# Side-chain replacements in an antibody Fv against a bacterial HEPN domain-containing protein

The target was a bacterial HEPN domain-containing protein.

Target sequence: MKDEYREIAIEWLNKANSDLNFAKASFEEFDDFYSQMCILSHDAVEKYLKAYIVSCGVKPERIHDLVALLNECARLSTNPTDFKNQEEGCRKLNRYYTPLKYPSHYPIVTKEQAKEAIDTAVHISKFIKEQIGV

Starting Fv, with VH and VL each numbered sequentially: VH: QVQLVQSGAEVKKPGSSVKVSCKASGGDFSVYAYSWVRQAPGQGLEYLGYIALAYGTTNYNEKFKGRVTITADKSTSTAYMELSSLRSEDTAVYYCARSLLFPPLPVLLLGVWGQGTMVTVSS VL: DVVMTQSPLSLPVTLGQPASISCRSSQSLLLGNGDSFSNWFQQRPGQSPRRLIYKGSIRSSGVPDRFSGSGSGTDFTLKISRVEAEDVGVYYCMQSLQVPPTFGQGTKLEIK

The predicted pose of the binder on its target:
Amino acid sequence: MKDEYREIAIEWLNKANSDLNFAKASFEEFDDFYSQMCILSHDAVEKYLKAYIVSCGVKPERIHDLVALLNECARLSTNPTDFKNQEEGCRKLNRYYTPLKYPSHYPIVTKEQAKEAIDTAVHISKFIKEQIGV
Amino acid sequence: QVQLVQSGAEVKKPGSSVKVSCKASGGDFSVYAYSWVRQAPGQGLEYLGYIALAYGTTNYNEKFKGRVTITADKSTSTAYMELSSLRSEDTAVYYCARSLLFPPLPVLLLGVWGQGTMVTVSS
Amino acid sequence: DVVMTQSPLSLPVTLGQPASISCRSSQSLLLGNGDSFSNWFQQRPGQSPRRLIYKGSIRSSGVPDRFSGSGSGTDFTLKISRVEAEDVGVYYCMQSLQVPPTFGQGTKLEIK
Repeated sequence: MKDEYREIAIEWLNKANSDLNFAKASFEEFDDFYSQMCILSHDAVEKYLKAYIVSCGVKPERIHDLVALLNECARLSTNPTDFKNQEEGCRKLNRYYTPLKYPSHYPIVTKEQAKEAIDTAVHISKFIKEQIGV
Repeated sequence: QVQLVQSGAEVKKPGSSVKVSCKASGGDFSVYAYSWVRQAPGQGLEYLGYIALAYGTTNYNEKFKGRVTITADKSTSTAYMELSSLRSEDTAVYYCARSLLFPPLPVLLLGVWGQGTMVTVSS
Repeated sequence: DVVMTQSPLSLPVTLGQPASISCRSSQSLLLGNGDSFSNWFQQRPGQSPRRLIYKGSIRSSGVPDRFSGSGSGTDFTLKISRVEAEDVGVYYCMQSLQVPPTFGQGTKLEIK
């Protein structure tokens, strides 16, 4: 991986980590904000997947569909089956995308759904970091 | 286990400056906003400002007319508040407190507080 | 700035009895979704403030269930169902909707 692509991928990873760490910290502190935790988990995984695409020297598409981004990762990878194994997690998180970031448009979610979303994003974070080599 | 540990008490002369530190342990230092709140003897709580590391921004209470500067050092997980041109009415306990800031609303809930730092300004 | 006005400022209470503290904001603290951004803090003698209640009614972790918050809009109440000796201190309401956050004057709770 060229140094140029690595630096840009690290920028994407840092932004993804920020979203995920907000979700994790808020889950530990609050008995509320579960919709925001799910939204952050989706947005973190979007950035993790785009970080992988950038690490391959490709400009990621401006899309929010995690399964579509995952399929692009698989096409660029020497391990496409490993990426395809992440599809169910990406499908679950896809329901939490909201183009309007106002509280009135947040999905109604449970504490258990927020926990699952965070755990899924943590799993995909570890997977992507391993694939990039960081 | 999250803790905010502040620097020790200070005695200062009018016209000088004080810099109080607030060292965070536990959690990711960079996802929080670090606020400063003071309490004069026998008085209520007064907000000074915050630094939000995720956004790289600071916000100051206009009451202090540019006398307050709030900074942070990620490498030591430490937030700082510096108050300049000290007056006797600046004698107070200075607290740091932290909040998560959820986009898009900067909601400061002050969930964890430091132990406080007494600053005494006297001739 | 949003002004927070507490009542009473001094509250002597008999052990085991209920206590109630009121707070009024100069502006509505409601968001469009109906959430209220009033908060309550306790400061025991010689200690830092501790958050008890956030978003009007949600207890912070480790806060006993004898503490409850209620109200919306501009009128908020903190209740203690049975006062214990450890509850002595000053109680502050705070608004968290607008920057800067602002505090009420404090209510000193004492055991009589």

All structures and changes in binding described here were computed, and none was tested by experiment.

## VH CDR-H2 and CDR-H3 around target Phe22

The first replacement was VH A54Y, in CDR-H2. Relative to the starting design, which served as the initial reference, predicted affinity was greatly raised. VH Ala54 had touched only target Phe22. Tyrosine kept that contact, reached target Ser18 and formed a hydrogen bond to target Asp19, while VH Phe102 also came to rest against Phe22. The site probably suited a ring that could cover more surface and present a hydroxyl to an acidic neighbor. This variant became the reference.

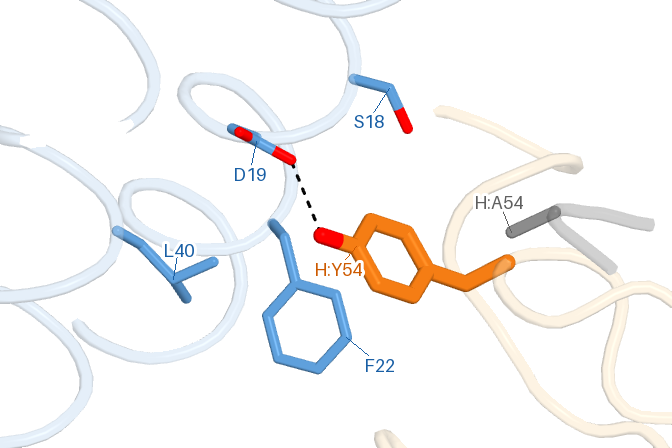
VH A54Y with target Ser18, Asp19, Phe22 and Leu40, showing the old side chain in gray, the new one in orange and target residues in blue. Only one of the repeated predictions is pictured each time, with dashes for its possible hydrogen bonds; only those that persist from model to model count as bonds in the text.

With VH L100F in place in CDR-H3, predicted binding fell sharply. VH Leu100 had nestled among target Phe22, Ala25, Ser26 and Phe30. Phenylalanine retained these partners and added target Glu29, so lost contacts could not explain the decline. The rigid ring may have crowded a space better fitted by leucine, which was retained.

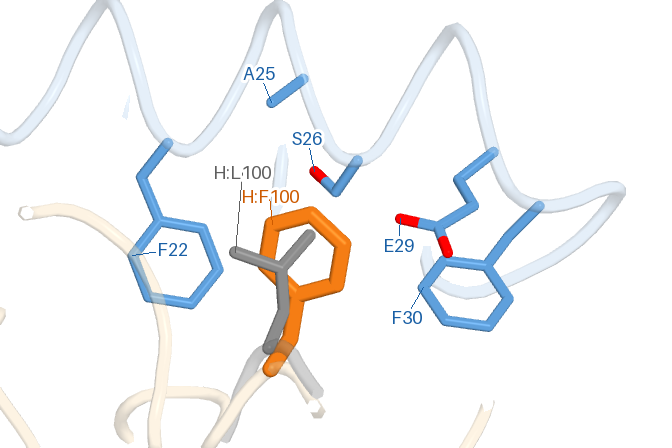
VH L100F with target Phe22, Ala25, Ser26, Glu29 and Phe30.

The VH F102R variant, altered in the same loop, was expected to bind less tightly than the reference. VH Phe102 had lain against target Phe22, Ser26, Phe30, Phe33 and Gln36. Arginine kept only Phe22 and formed a salt bridge with target Asp19. VH Pro104 gained contacts with target Gln36 and Leu40, and VH Leu105 with Phe22, but VH Tyr54 lost its packing and its hydrogen bond to Asp19. The new interactions apparently could not repay the disruption of two aromatic anchors, and the replacement was dropped.

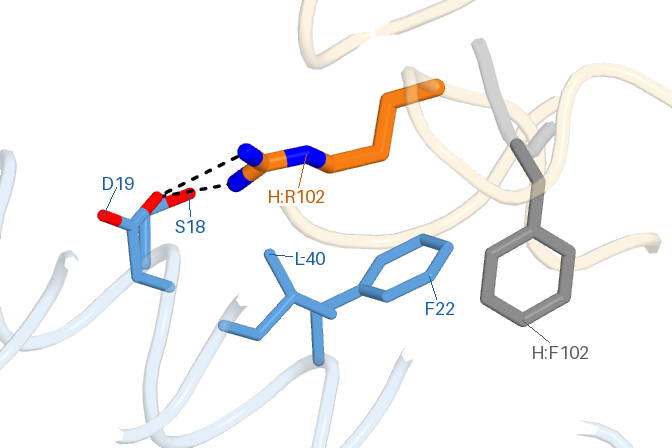
VH F102R, with the old binder superimposed on the new pose, beside target Ser18, Asp19, Phe22 and Leu40.

## VL CDR-L3 and framework

The predicted affinity conferred by VL P101L, in CDR-L3, roughly equaled that of the reference. Neither proline nor leucine made a persistent contact with the target, which probably explained the indifference. Proline stayed.

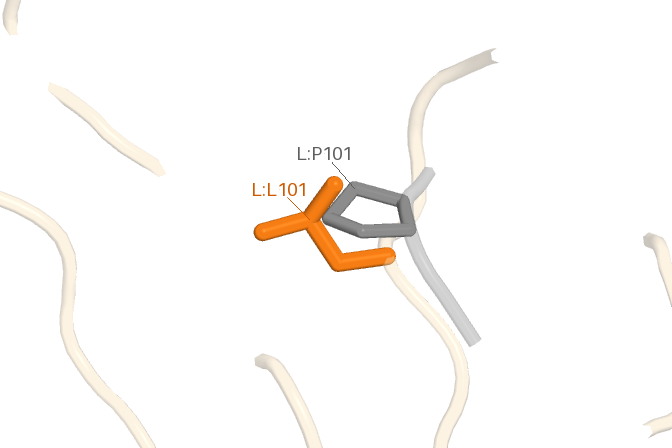
VL P101L, with no target residue near enough to be drawn.

Next came VL Y54K, in the framework. Relative to the reference, computed affinity was greatly lowered. VL Tyr54 had leaned on target Phe30 and hydrogen-bonded to the backbone of target Asp31, whereas lysine bonded to the backbone of target Glu29. Its neighbor VL Lys55 lost both packing and a salt bridge with target Asp32, and VH Leu109 parted from target Phe33. New contacts from VH Tyr32, Tyr55 and Leu100 to target Ala25, Phe22 and Glu29, respectively, did not compensate. The framework tyrosine seemed to hold this side of the interface in position, and it was kept.

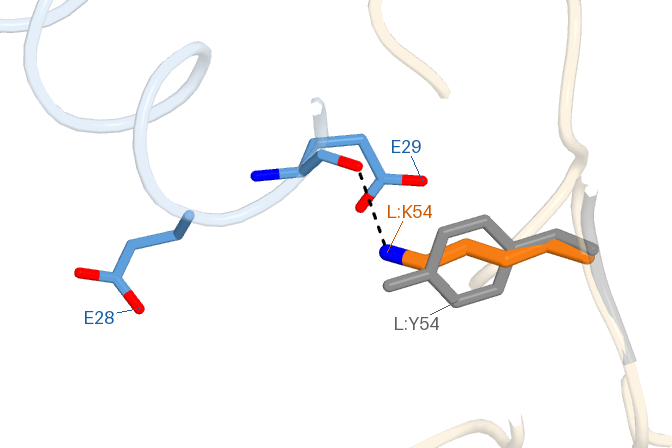
VL Y54K, with the old binder superimposed on the new pose, beside target Glu28 and Glu29.

## VH contacts with the target's phenylalanines

With VH L109V in place in CDR-H3, modeled binding fell. Leucine had spanned target Phe30 and Phe33, but valine, one carbon shorter, reached only Phe30. Hydrophobic character alone appeared insufficient without the length to meet both rings. The reference was unchanged.

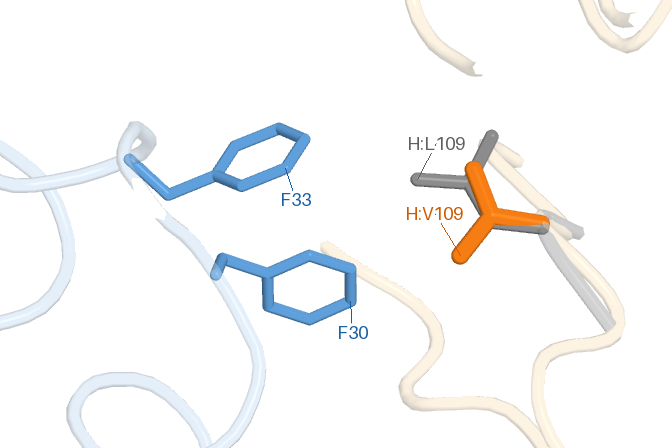
VH L109V with target Phe30 and Phe33.

The VH F102V variant was predicted to bind far less tightly than the reference. Valine still met target Phe33 and Gln36 but gave up target Phe22, Ser26 and Phe30. Together with the arginine variant, this suggested that the position needed a broad nonpolar surface able to engage several target rings at once. VH Phe102 remained.

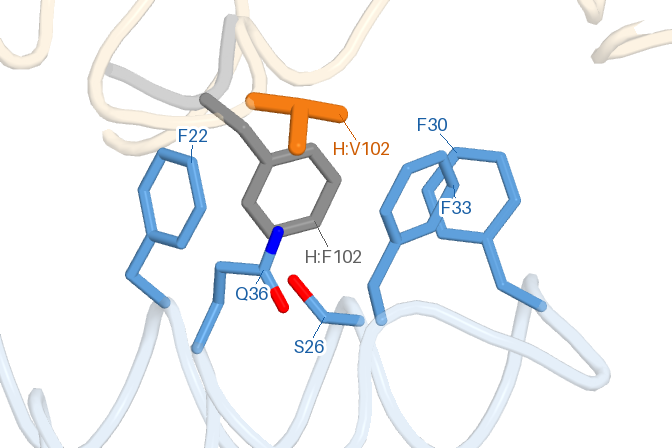
VH F102V with target Phe22, Ser26, Phe30, Phe33 and Gln36.

The computed affinity conferred by VH Y54V trailed that of the reference by a wide margin. Valine only grazed target Ser18 and Phe22, against which tyrosine had rested, and offered no hydrogen bond to target Asp19. Both small side chains at this CDR-H2 position thus fared much worse than tyrosine, although neither separated the value of the ring from that of its hydroxyl. Tyrosine was retained.

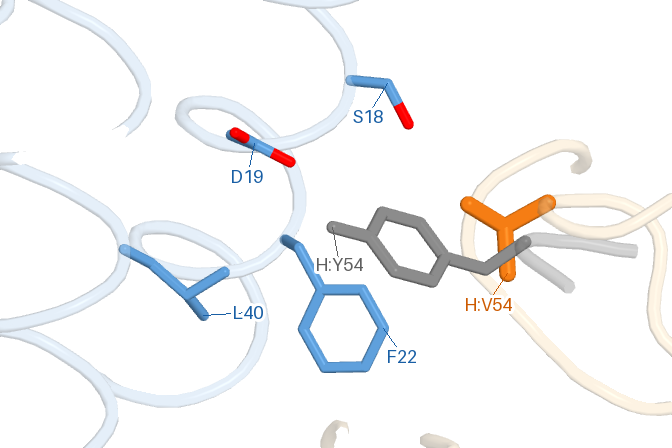
VH Y54V with target Ser18, Asp19, Phe22 and Leu40.

## VH CDR-H1 along the target helix

In CDR-H1, the replacement VH V31I raised predicted affinity relative to the reference. Valine had contacted target Asn21 and Phe22, and isoleucine preserved both contacts while extending to target Ser18. The extra carbon probably improved the fit along the helix while conserving the beta-branched shape. This variant, carrying VH A54Y and V31I, became the reference.

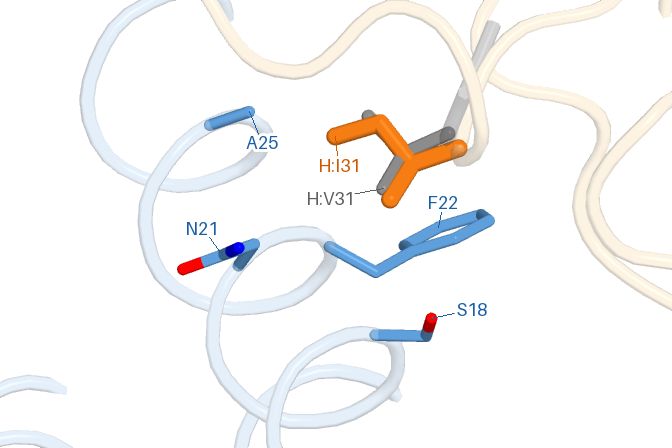
VH V31I with target Ser18, Asn21, Phe22 and Ala25.

With VH Y32N in place at the adjacent position, predicted binding fell steeply. Tyrosine had only brushed target Ala25, and asparagine made no lasting target contact. Elsewhere, VH Arg98 gained a salt bridge with target Glu29, and VH Pro104 gained a contact with target Lys101. These changes did not explain so large a loss. The ring may instead have supported the conformation of the binding loops, and it was kept.

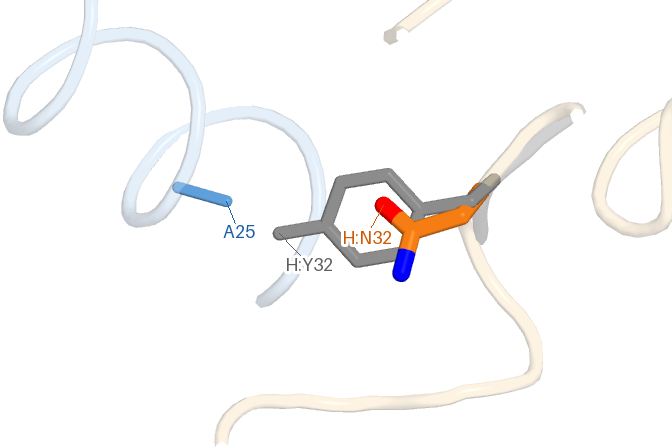
VH Y32N with target Ala25.

## VH CDR-H3 near target Pro103

The VH P104D variant was expected to bind more tightly than the reference. The CDR-H3 proline had rested on target Pro103. Aspartate instead lay against target Lys101 and Tyr106 and formed a hydrogen bond with Tyr106. The nearby lysine may have favored a carboxylate, although no salt bridge was seen. In addition, VH Phe102 gained contact with target Leu40, and both VH Leu105 and VL Tyr54 with target Phe33, so removing proline may also have let the loop settle more closely. The replacement joined VH A54Y and V31I in the new reference.

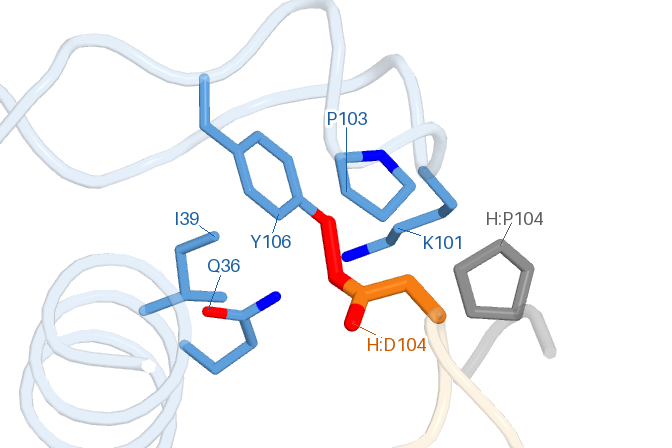
VH P104D with target Gln36, Ile39, Lys101, Pro103 and Tyr106.

## VL against the target loop from Phe30 to Phe33

The modeled affinity conferred by VL Y54L trailed that of the reference. Leucine preserved the framework tyrosine's contacts with target Phe30 and Phe33 but could not hydrogen-bond to the backbone of target Asp31. VH Leu100 also lost contact with Phe30. The penalty was milder than that of lysine in the earlier reference, suggesting that nonpolar packing supplied part of the tyrosine's contribution and its hydroxyl another part. VL Tyr54 stayed.

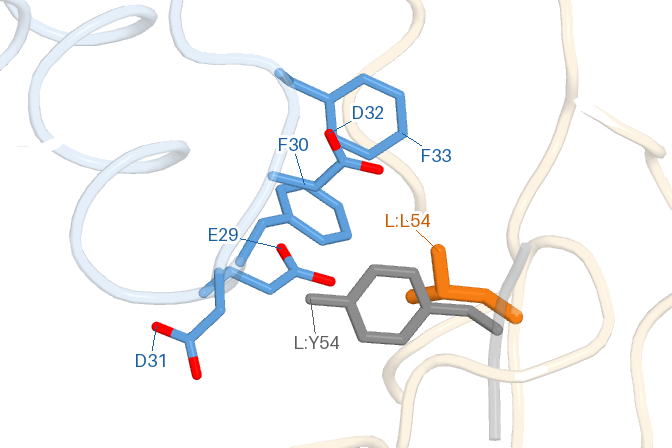
VL Y54L with target Glu29, Phe30, Asp31, Asp32 and Phe33.

In CDR-L2, the replacement VL I58D neither raised nor lowered predicted affinity appreciably. Like isoleucine, aspartate touched target Asp32, but it brought two negative charges close together. Surrounding water may have softened the repulsion. The reference kept isoleucine.

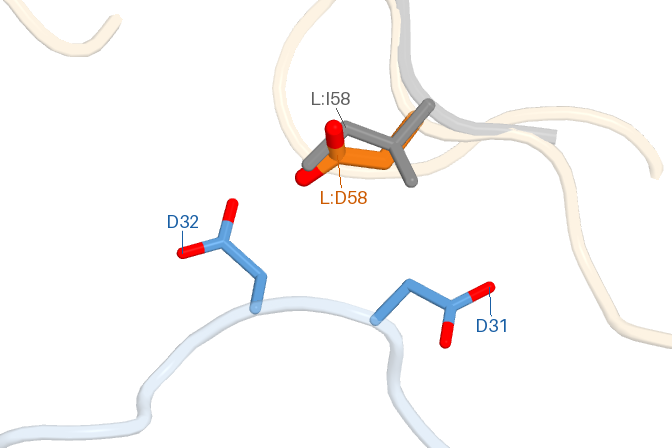
VL I58D with target Asp31 and Asp32.

With VL I58K in place, computed binding stayed about level. Lysine maintained the contact with target Asp32 and added a salt bridge to it, along with a hydrogen bond to the backbone of target Asp31. Because opposite charges gave similar outcomes, this was probably an exposed position where polar contacts offered little advantage over contact with water. The replacement was not carried forward.

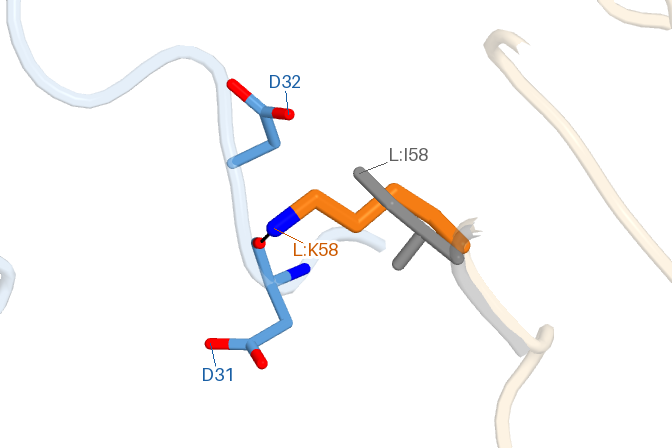
VL I58K with target Asp31 and Asp32.

## The interface as a whole

The best design combined VH V31I, A54Y and P104D with an unchanged VL. It was predicted to bind far more tightly than the starting Fv, and its interface was modeled with confidence.

Final sequence: VH: QVQLVQSGAEVKKPGSSVKVSCKASGGDFSIYAYSWVRQAPGQGLEYLGYIALYYGTTNYNEKFKGRVTITADKSTSTAYMELSSLRSEDTAVYYCARSLLFPDLPVLLLGVWGQGTMVTVSS VL: DVVMTQSPLSLPVTLGQPASISCRSSQSLLLGNGDSFSNWFQQRPGQSPRRLIYKGSIRSSGVPDRFSGSGSGTDFTLKISRVEAEDVGVYYCMQSLQVPPTFGQGTKLEIK

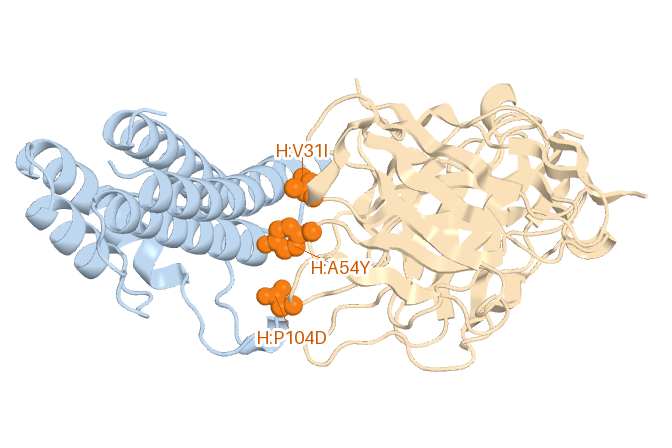
The whole final complex, with the target in pale blue, the binder in pale orange and side chains that differ from the start as orange spheres.

The predictions favored a binder that covered target Phe22, Phe30 and Phe33 with closely fitted nonpolar side chains: phenylalanine at VH 102 and leucine at VH 100 and 109. They also favored tyrosine at both VH 54 and VL 54, each pairing ring contacts with a hydrogen bond, to target Asp19 and the target Asp31 backbone respectively. Aspartate was preferred at VH 104, beside target Lys101 and Tyr106. Isoleucine was preferred at VH 31, although its added contact with target Ser18 did not persist in the final model. Salt bridges from VL Arg51 to target Glu29 and from VL Lys55 to target Asp32 remained, but neither binder residue was varied.

The models argued against shrinking VH Tyr54, Phe102 or Leu109, enlarging VH Leu100 to phenylalanine, and placing a positive charge at VH 102 or VL 54. They also disfavored leucine at VL 54 and asparagine at VH 32, even though VH Tyr32 scarcely met the target. Replacements at VL 58 and VL 101 made little difference. Overall, predicted binding benefited from close packing supported by hydrogen bonds, whereas no variant that gained a salt bridge improved on its reference.